The target is a DUF7426 family protein from Actinomyces, possibly a single domain of it.

Target sequence: MLDLTKYAPYEPLTLKIGDWEITSPVPNTRTGLIIQKFLDRVGDEAAGTAQDEVEIDGWPETNEELSKMLLGEAEYERLAASDCPASYIFLATQAALIYWANGGNEAAVEMFIAHAYPTEGAAPKGR

Starting nanobody, numbered sequentially along the chain: EVQLVESGGGLVQTGGSLRLSCTASGSIAWFFRVGWYRQVPGTQYELVAGITFMGSINYEDSVKGRFTISRDNAKNTLYLQMNSLKPEDTGMYYCAGIEIVPLRRSWGQGTQVTVSS

Modelled complex:
């Protein structure tokens, strides 16, 4: 038996936003394919080659669906049943998307936050 | 849904300047692309300037060096600084983009820019 476990990033993402800890599981194959299509669209927009059609097969229709896809249904339901601010769930969802789209990369998330929430912004981390 | 509201249009003489603003009801950084489009009377819409999700900026050739797009993500506001205006720049200017969720095109209602000779 060839065991490749030590070569794979099998840890969930854990985010701290204020007093909240929010987790995102390692994407399954379906979620991973949808995240790849998101990346392809980002690249096409940057290159100016994006198609006029605005469609990504399997892409969530709402922020709730996106959060469930990236945080997992159980974690989303836990947060939704709590006093967790909706803005924290949204920020965690954004972070999870960027993290997993870049192969589990914390630096990519930090770069996105710095770009999206410049120095005087309300960025939750490090502010 | 993110709502986009433009302001700053008006009447200006050739060589003058205007600054357009677009205030969004949600995160302006959470678009695949957001930018300024214009429609010159009797023509199709054309992209004037845009900013992509990763921050790449594109300009139409005829406005390069004269127009500057910028974004203040903390205020959810997109700007277009228009300098050295020409009569050919006359048209309706729209703030528009492609939202990430829901995946759709969003358009503001437009602001008129009129450049007199």
């Amino acid at each position: 038996m060839l065991d490749l476990t030590k070569y794979a990033p099998y840890e969930p993402l854990t985010l701290k936003i204020g007093d909240w800890e929010i987790t995102s599981p390692v994407p399954n194959t379906r979620t991973g394919l949808i995240i790849q299509k998101f990346l392809d669209r980002v690249g096409d927009e940057a290159a100016g080659t994006a198609q006029d059609e605005v469609e990504i097969d399997g892409w969530p229709e709402t922020n709730e669906e996106l959060s469930k896809m990236l945080l997992g249904e159980a974690e989303y339901e836990r947060l939704a049943a709590s006093d967790c601010p909706a803005s924290y769930i949204f920020l965690a969802t954004q972070a999870a998307l960027i993290y997993w789209a870049n192969g589990g990369n914390e630096a990519a998330v930090e770069m996105f936050i710095a770009h999206a929430y410049p120095t005087e912004g309300a960025a939750p981390k490090g502010r | 849904e993110v709502q986009l509201v433009e302001s700053g249009g008006g009447l200006v003489q050739t060589g003058g300047s205007l600054r357009l603003s677009c205030t969004a009801s949600g995160s302006i950084a959470w678009f695949f692309r957001v930018g300024w489009y214009r429609q010159v009377p009797g023509t199709q819409y054309e992209l004037v300037a845009g900013i992509t999700f990763m921050g790449s900026i594109n300009y139409e050739d005829s406005v390069k060096g004269r127009f500057t797009i910028s974004r203040d993500n903390a205020k959810n506001t997109l700007y277009l600084q228009m300098n050295s205006l020409k009569p050919e720049d006359t048209g309706m200017y729209y703030c528009a983009g492609i939202e990430i969720v829901p995946l759709r095109r969003s358009w503001g209602q437009g602001t008129q820019v009129t450049v007199s000779s």

All structures here are computed models, and the binding outcomes drawn from them are predictions, not measurements.

The first candidate makes the edit M54V in the binder's CDR2, where the methionine rests against target V42. It ranks better than the start and becomes the working design. The valine only grazes target V42 and A46, so added contact does not explain the gain. A short, branched side chain may be easier to accommodate here than a long, flexible one.

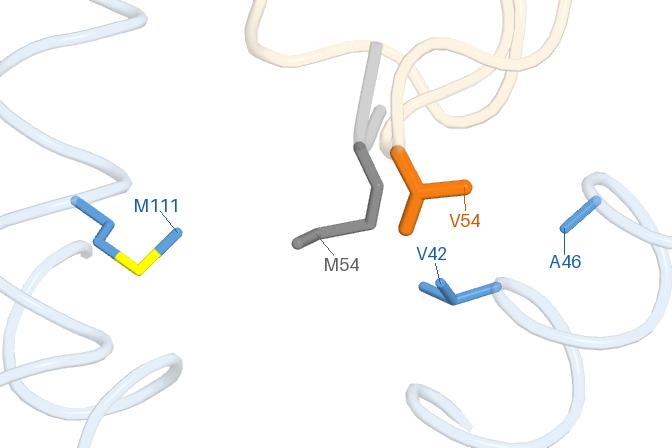
M54V beside target V42, A46 and M111, with the old side chain in gray, the new one in orange and target residues in blue. Throughout, dashed lines are the polar contacts of just the one model drawn; a bond that most other predictions lack is treated as absent in the text.

The next candidate is F32L+R33K+P102M+L103F. In CDR1, F32 lies against target F38, R41, V42, E45 and I56, and R33 forms a salt bridge with target E45. In CDR3, P102 brushes target E61, while L103 covers target V54, E55, I56 and W59. This combination ranks worse. The pose shifts, L32 loses target I56, and K33 touches E45 without the salt bridge. M102 meets E61, and F103 trades V54 and E55 for R41. Binder W30 also leaves target L97 and F112, so the cost may be spread across the interface.

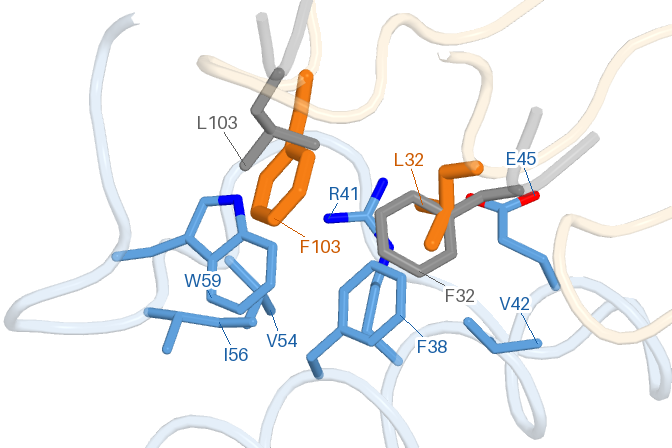
F32L+L103F with target F38, R41, V42, E45, V54, I56 and W59.

R33E+T52N+S56L+L103Y changes the same salt-bridging arginine and loop-covering leucine, along with CDR2 residues T52 and S56, which touch target E45 and A46, respectively. The result ranks far worse. In a shifted pose, E33 sits against the like-charged target E45, N52 scarcely reaches V42, and L56 has no steady partner. Y103 hydrogen-bonds to target R41 but gives up V54, E55 and W59. Charge repulsion and lost loop packing are both plausible causes.

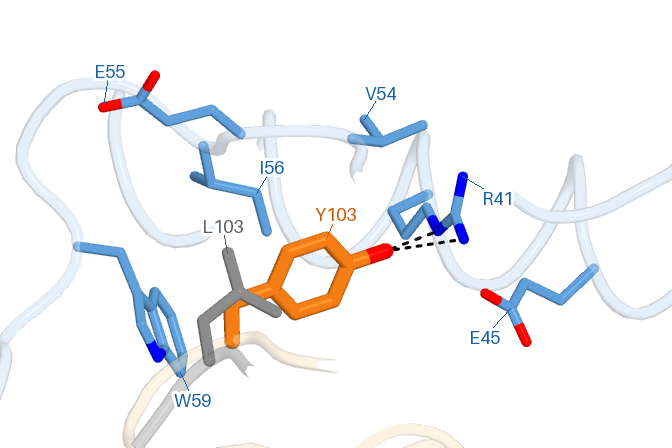
L103Y with target R41, E45, V54, E55, I56 and W59.

R33F alone replaces the arginine that pairs with target E45 and lies near the like-charged target R41. The candidate ranks worse. The ring lies on target E45 and A46, but the pose moves, binder V101 leaves target W59, and framework N73 loses a hydrogen bond to target H115. In this setting, the new packing apparently does not repay the lost salt bridge and other contacts.

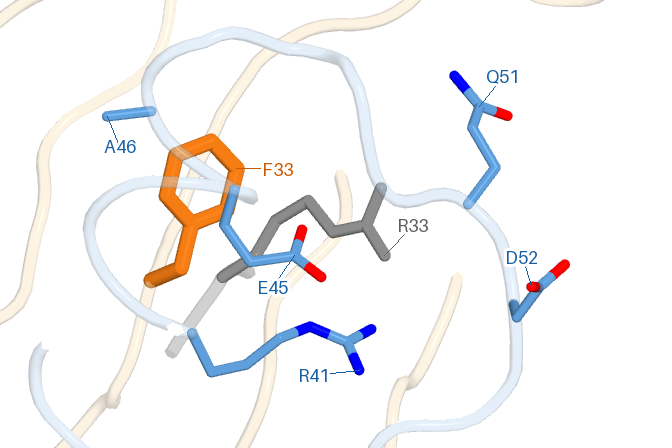
R33F with target R41, E45, A46, Q51 and D52.

L103P edits the CDR3 leucine that spans target V54, E55, I56 and W59. It ranks far worse than the working design. Proline retains only W59, and the hydrogen bond from binder N73 to target H115 also disappears. The largely hydrophobic patch on this target loop probably needs leucine's reach, and proline may also constrain the CDR3 backbone unfavorably.

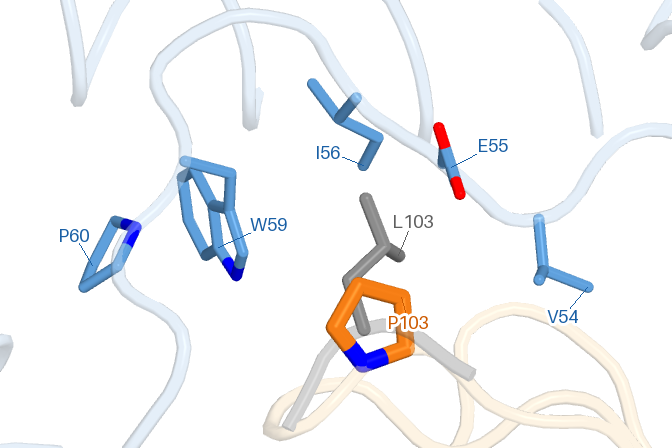
L103P with target V54, E55, I56, W59 and P60.

W30N+F53L replaces two aromatics: W30 in CDR1 contacts target F90, Q94, L97 and F112, and F53 in CDR2 contacts target F38, V42, I98 and F112. Together the edits rank far worse. The binder repositions, with N30 only skimming target N63 and F90, and L53 keeping just I98 and F112. Shrinking both residues, with nothing else changed, likely leaves too much of the target's hydrophobic helical surface uncovered.

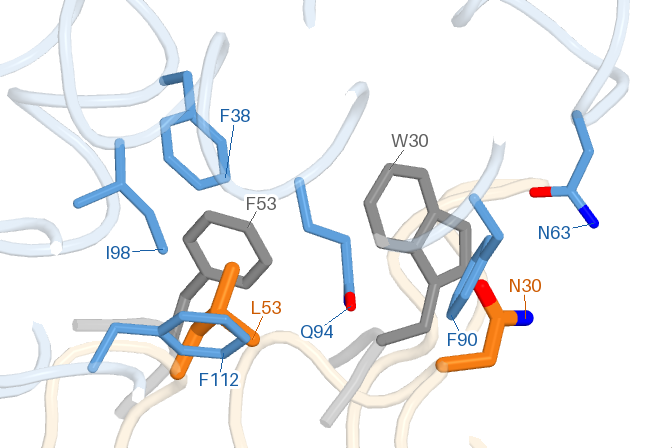
F53L+W30N with target F38, N63, F90, Q94, I98 and F112, the old binder laid onto the new pose.

In A29N+W30V+V54F+S56W, the outgoing A29 touches target A116, and W30 occupies the patch around target F90. Binder V54 lightly contacts target V42 and A46, and S56 rests on A46. The candidate ranks far worse, and its model yields no reliable binding arrangement. There are therefore no new contacts to interpret, although removing a CDR1 ring while adding bulky ones to CDR2 could spoil the fit.

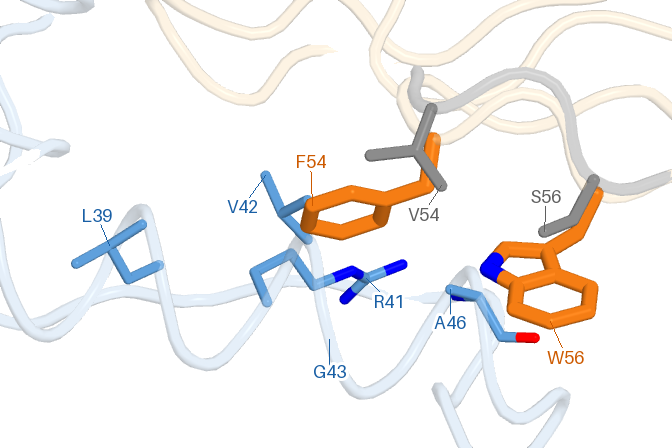
V54F+S56W with target L39, R41, V42, G43 and A46, the variant laid onto the earlier design's pose.

W30Y+F32H+T52Y+F53M alters the three aromatics that face the target helices around F90, F38 and F112, plus the threonine against target E45. This set ranks far worse. The binder cannot be placed with confidence, so contacts offer no explanation. Changing the shape or polarity of so much of the hydrophobic face at once may be responsible.

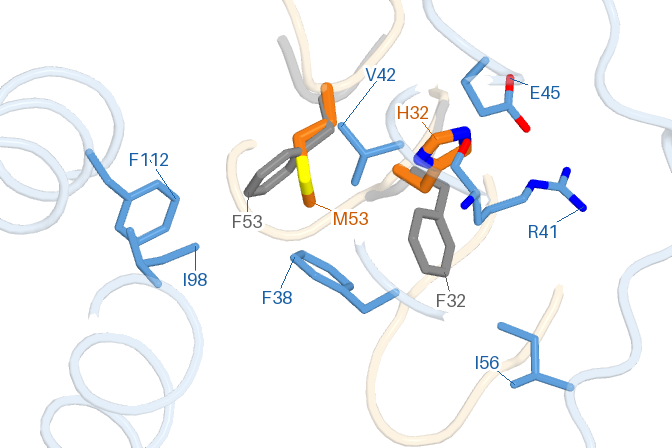
F32H+F53M with target F38, R41, V42, E45, I56, I98 and F112, the variant laid onto the earlier design's pose.

W30N+V34M+F53I+I98V again replaces the aromatics that share target F112. It also edits binder V34, which has no steady target contact, and binder I98 in CDR3, which touches target V54. The outcome is a far worse rank. After a change of pose, N30 grazes target F90, I53 holds only F112, M34 remains without a partner, and V98 meets E45. Binder V54 gains target I98 and F112, but this seemingly fails to offset the loss of both rings and of the contact between A29 and target A116.

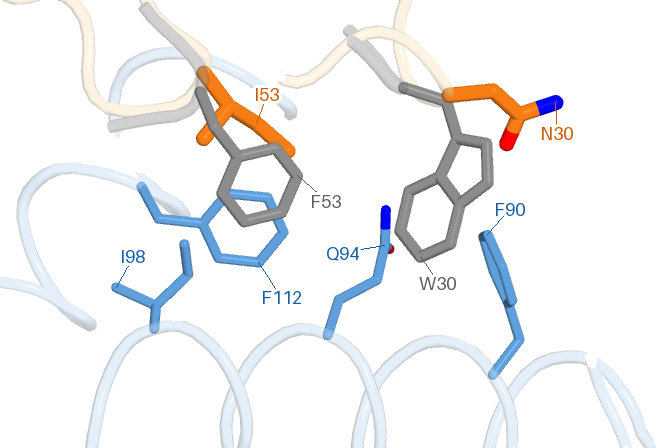
F53I+W30N with target F90, Q94, I98 and F112, the old binder laid onto the new pose.

A29L+R33F+F53L+I98V edits the alanine on target A116, the arginine paired with target E45, the phenylalanine among target F38, V42, I98 and F112, and the isoleucine on target V54. It ranks better and is carried forward as the working design. The pose shifts: L29 lies against target A116 and Y117, and its backbone hydrogen-bonds to Q94. F33 covers target E45 and A46, V98 meets E45, and L53 keeps I98 and F112. Binder V54 gains target I98, and N58 hydrogen-bonds to the backbone of target A46, while W30 withdraws from Q94, L97 and F112. Since R33F ranks worse alone, the gain probably depends on how the edits fit together in this pose.

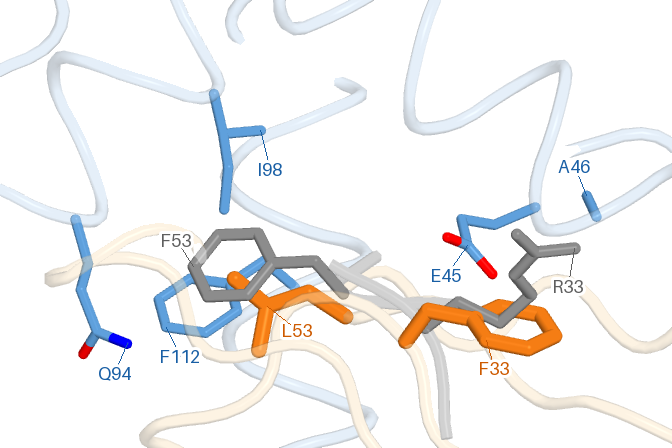
F53L+R33F with target E45, A46, Q94, I98 and F112, the old binder laid onto the new pose.

G55D+P102D places aspartates where the CDR2 glycine barely reaches target H115 and the CDR3 proline barely reaches target E61. The pair ranks far worse. D55 rests on H115, and D102 contacts E61 while making a backbone-to-backbone hydrogen bond with target P60. Despite the added contact, an acid beside E61 may be repelled, and replacing glycine and proline may disturb the shapes of both loops.

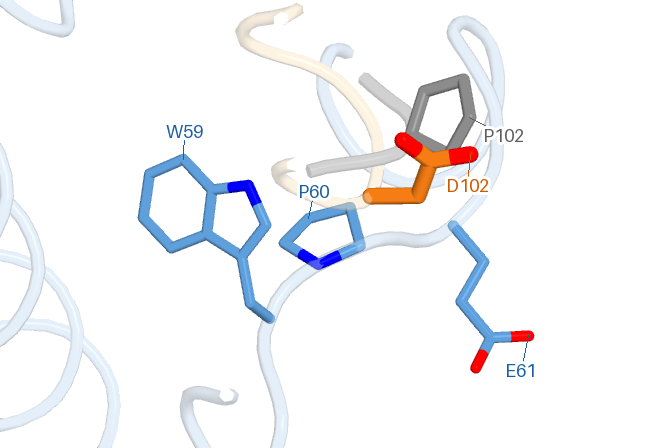
P102D with target W59, P60 and E61.

V98F+P102V changes the CDR3 valine on target E45 and the proline near target E61. Against the working design, it ranks far worse. F98 contacts target R41 and E45 while binder F32 loses those same residues, which suggests that the new ring crowds it out. V102 makes no steady contact, and loss of the proline may contribute as well.

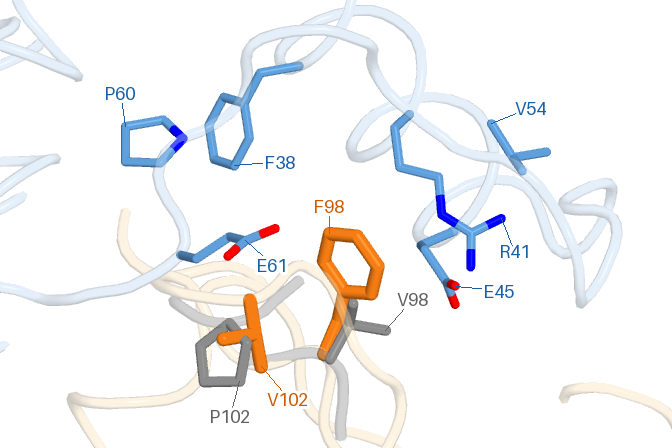
V98F+P102V with target F38, R41, E45, V54, P60 and E61.

W30N+V54L replaces the tryptophan, which now touches only target F90, and the binder valine against target I98 and F112. The rank is essentially unchanged, and the working design stays. N30 just brushes F90, while L54 keeps the valine's partners, adds target A108 and makes a backbone hydrogen bond to H115. The tryptophan seems more dispensable in this pose, though the two edits could offset each other.

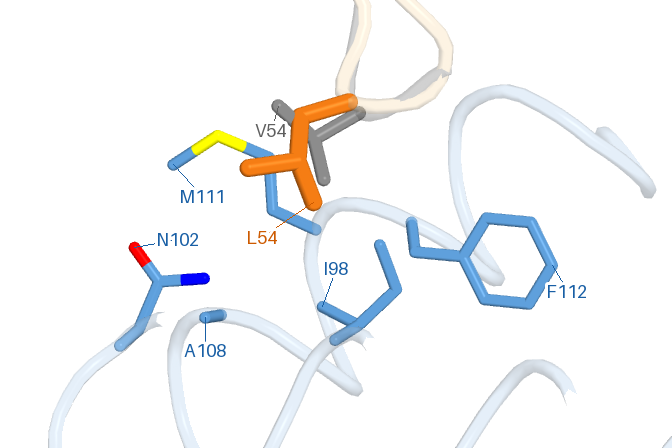
V54L with target I98, N102, A108, M111 and F112.

F32Y adds a hydroxyl to the ring that sits on target F38, R41, V42 and E45. This candidate ranks about level with the working design and is not kept. Tyrosine retains all but R41, suggesting that the shared ring does the useful packing and the hydroxyl adds little.

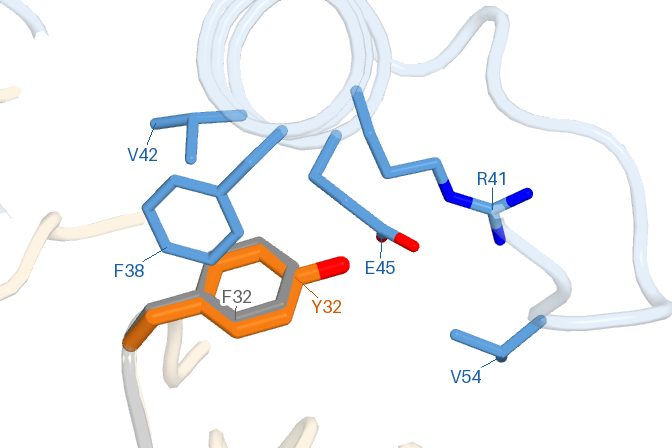
F32Y with target F38, R41, V42, E45 and V54.

W30N+N58S edits the tryptophan on target F90 and the CDR2 asparagine that hydrogen-bonds to the backbone of target A46. It ranks better, and both edits enter the working design. N30 hardly touches F90, and S58 preserves the bond to A46. Elsewhere, binder R105 gains a hydrogen bond to the backbone of target D52, and framework W107 also bonds to D52. A small adjustment toward this loop may explain the gain, but neither edit is tested alone.

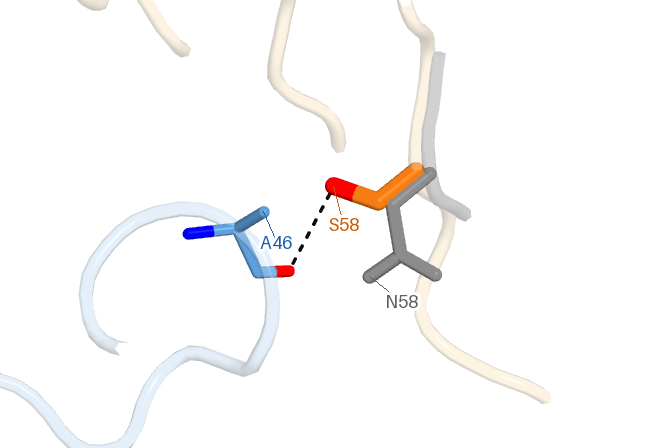
N58S with target A46.

R105H replaces a CDR3 arginine that, despite lying near target R41, forms salt bridges with target E45 and D52 and hydrogen-bonds to the backbone of Q51 and D52. The edit ranks worse. Histidine hydrogen-bonds to E45 and the D52 backbone and rests on target D52 and V54, but the salt bridges vanish, as does the bond from binder W107. A shorter, mostly neutral side chain is probably a poorer match for these acids.

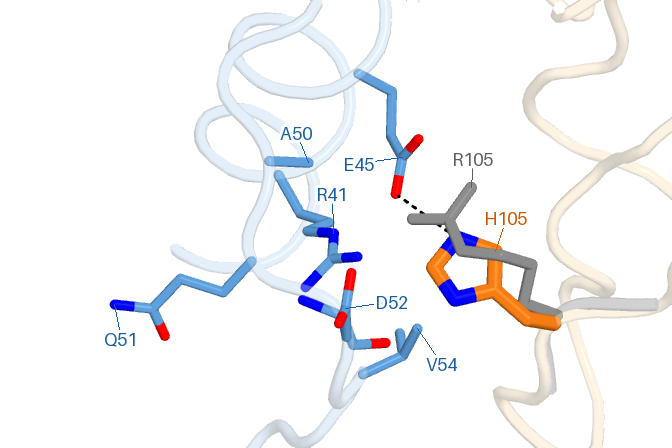
R105H with target R41, E45, A50, Q51, D52 and V54.

F33D substitutes aspartate for the ring on target E45 and A46. The candidate ranks far worse. D33 loses A46 and puts negative charge next to E45, while the R105 salt bridge and W107 hydrogen bond to target D52 both break. As with R33E, repulsion from E45 is a likely cause.

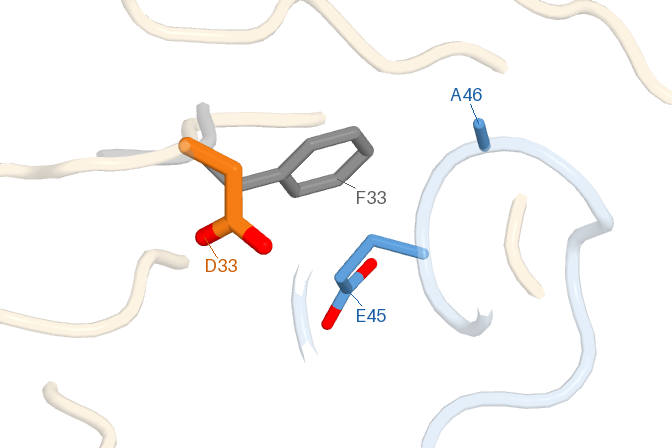
F33D with target E45 and A46.

V54K+G55R+V101F+L103H edits both CDR2 and CDR3. Binder V54 contacts target I98, M111 and F112, with a backbone hydrogen bond to H115, which G55 grazes. V101 touches target E61, T62 and L66, and L103 covers target V54, I56 and W59. The combination ranks far worse, and no dependable pose emerges. Charged or polar side chains on these hydrophobic patches are a plausible cause, but no single edit can be blamed.

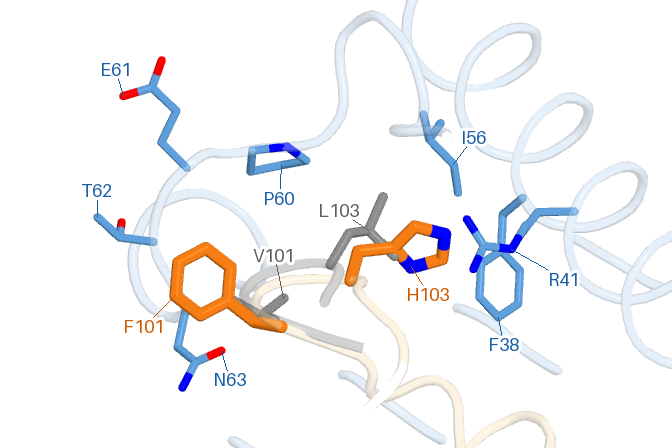
V101F+L103H with target F38, R41, I56, P60, E61, T62 and N63.

The best design overall carries A29L+W30N+R33F+F53L+V54 (from M54V)+N58S+I98V. It ranks far better than the start, and its interface is predicted with confidence.

Final sequence: EVQLVESGGGLVQTGGSLRLSCTASGSILNFFFVGWYRQVPGTQYELVAGITLVGSISYEDSVKGRFTISRDNAKNTLYLQMNSLKPEDTGMYYCAGVEIVPLRRSWGQGTQVTVSS

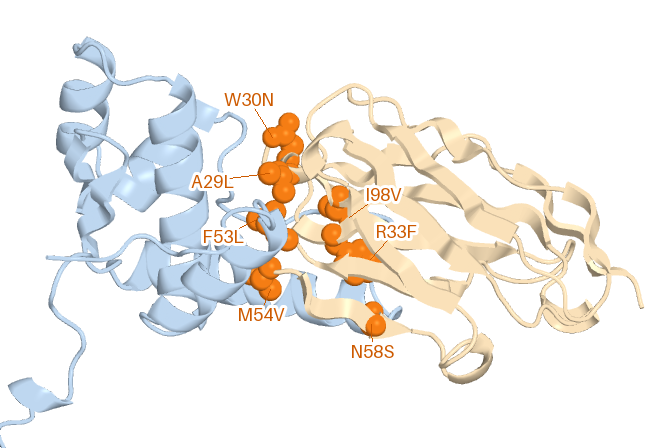
The whole final complex, with the target in pale blue, the binder in pale orange and side chains that differ from the start as orange spheres.

The predictions favor hydrophobic packing on the target's helices and adjoining loop. Binder position 32 suits an aromatic ring, F or Y, against target F38, V42 and E45. Aliphatic residues at 53 and 54 cover target I98 and F112, with L29 against A116 and Y117. In CDR3, V101 meets target T62 and L66, and L103 spans target V54, I56 and W59. Polar contacts complete the modeled interface: R105 pairs with target E45 and D52, W107 bonds to D52, and S58 and N73 bond to the target backbone.

The predictions disfavor acids at binder position 33, proline at 103 and histidine at 105. Less certainly, because these edits come in groups, they also disfavor a bulky ring at 98 and replacement of G55 or P102. Other preferences depend on the pose: F33 and N30 appear in better-ranked designs only alongside the L29, L53 and V98 combination, so they should not be expected to help on their own.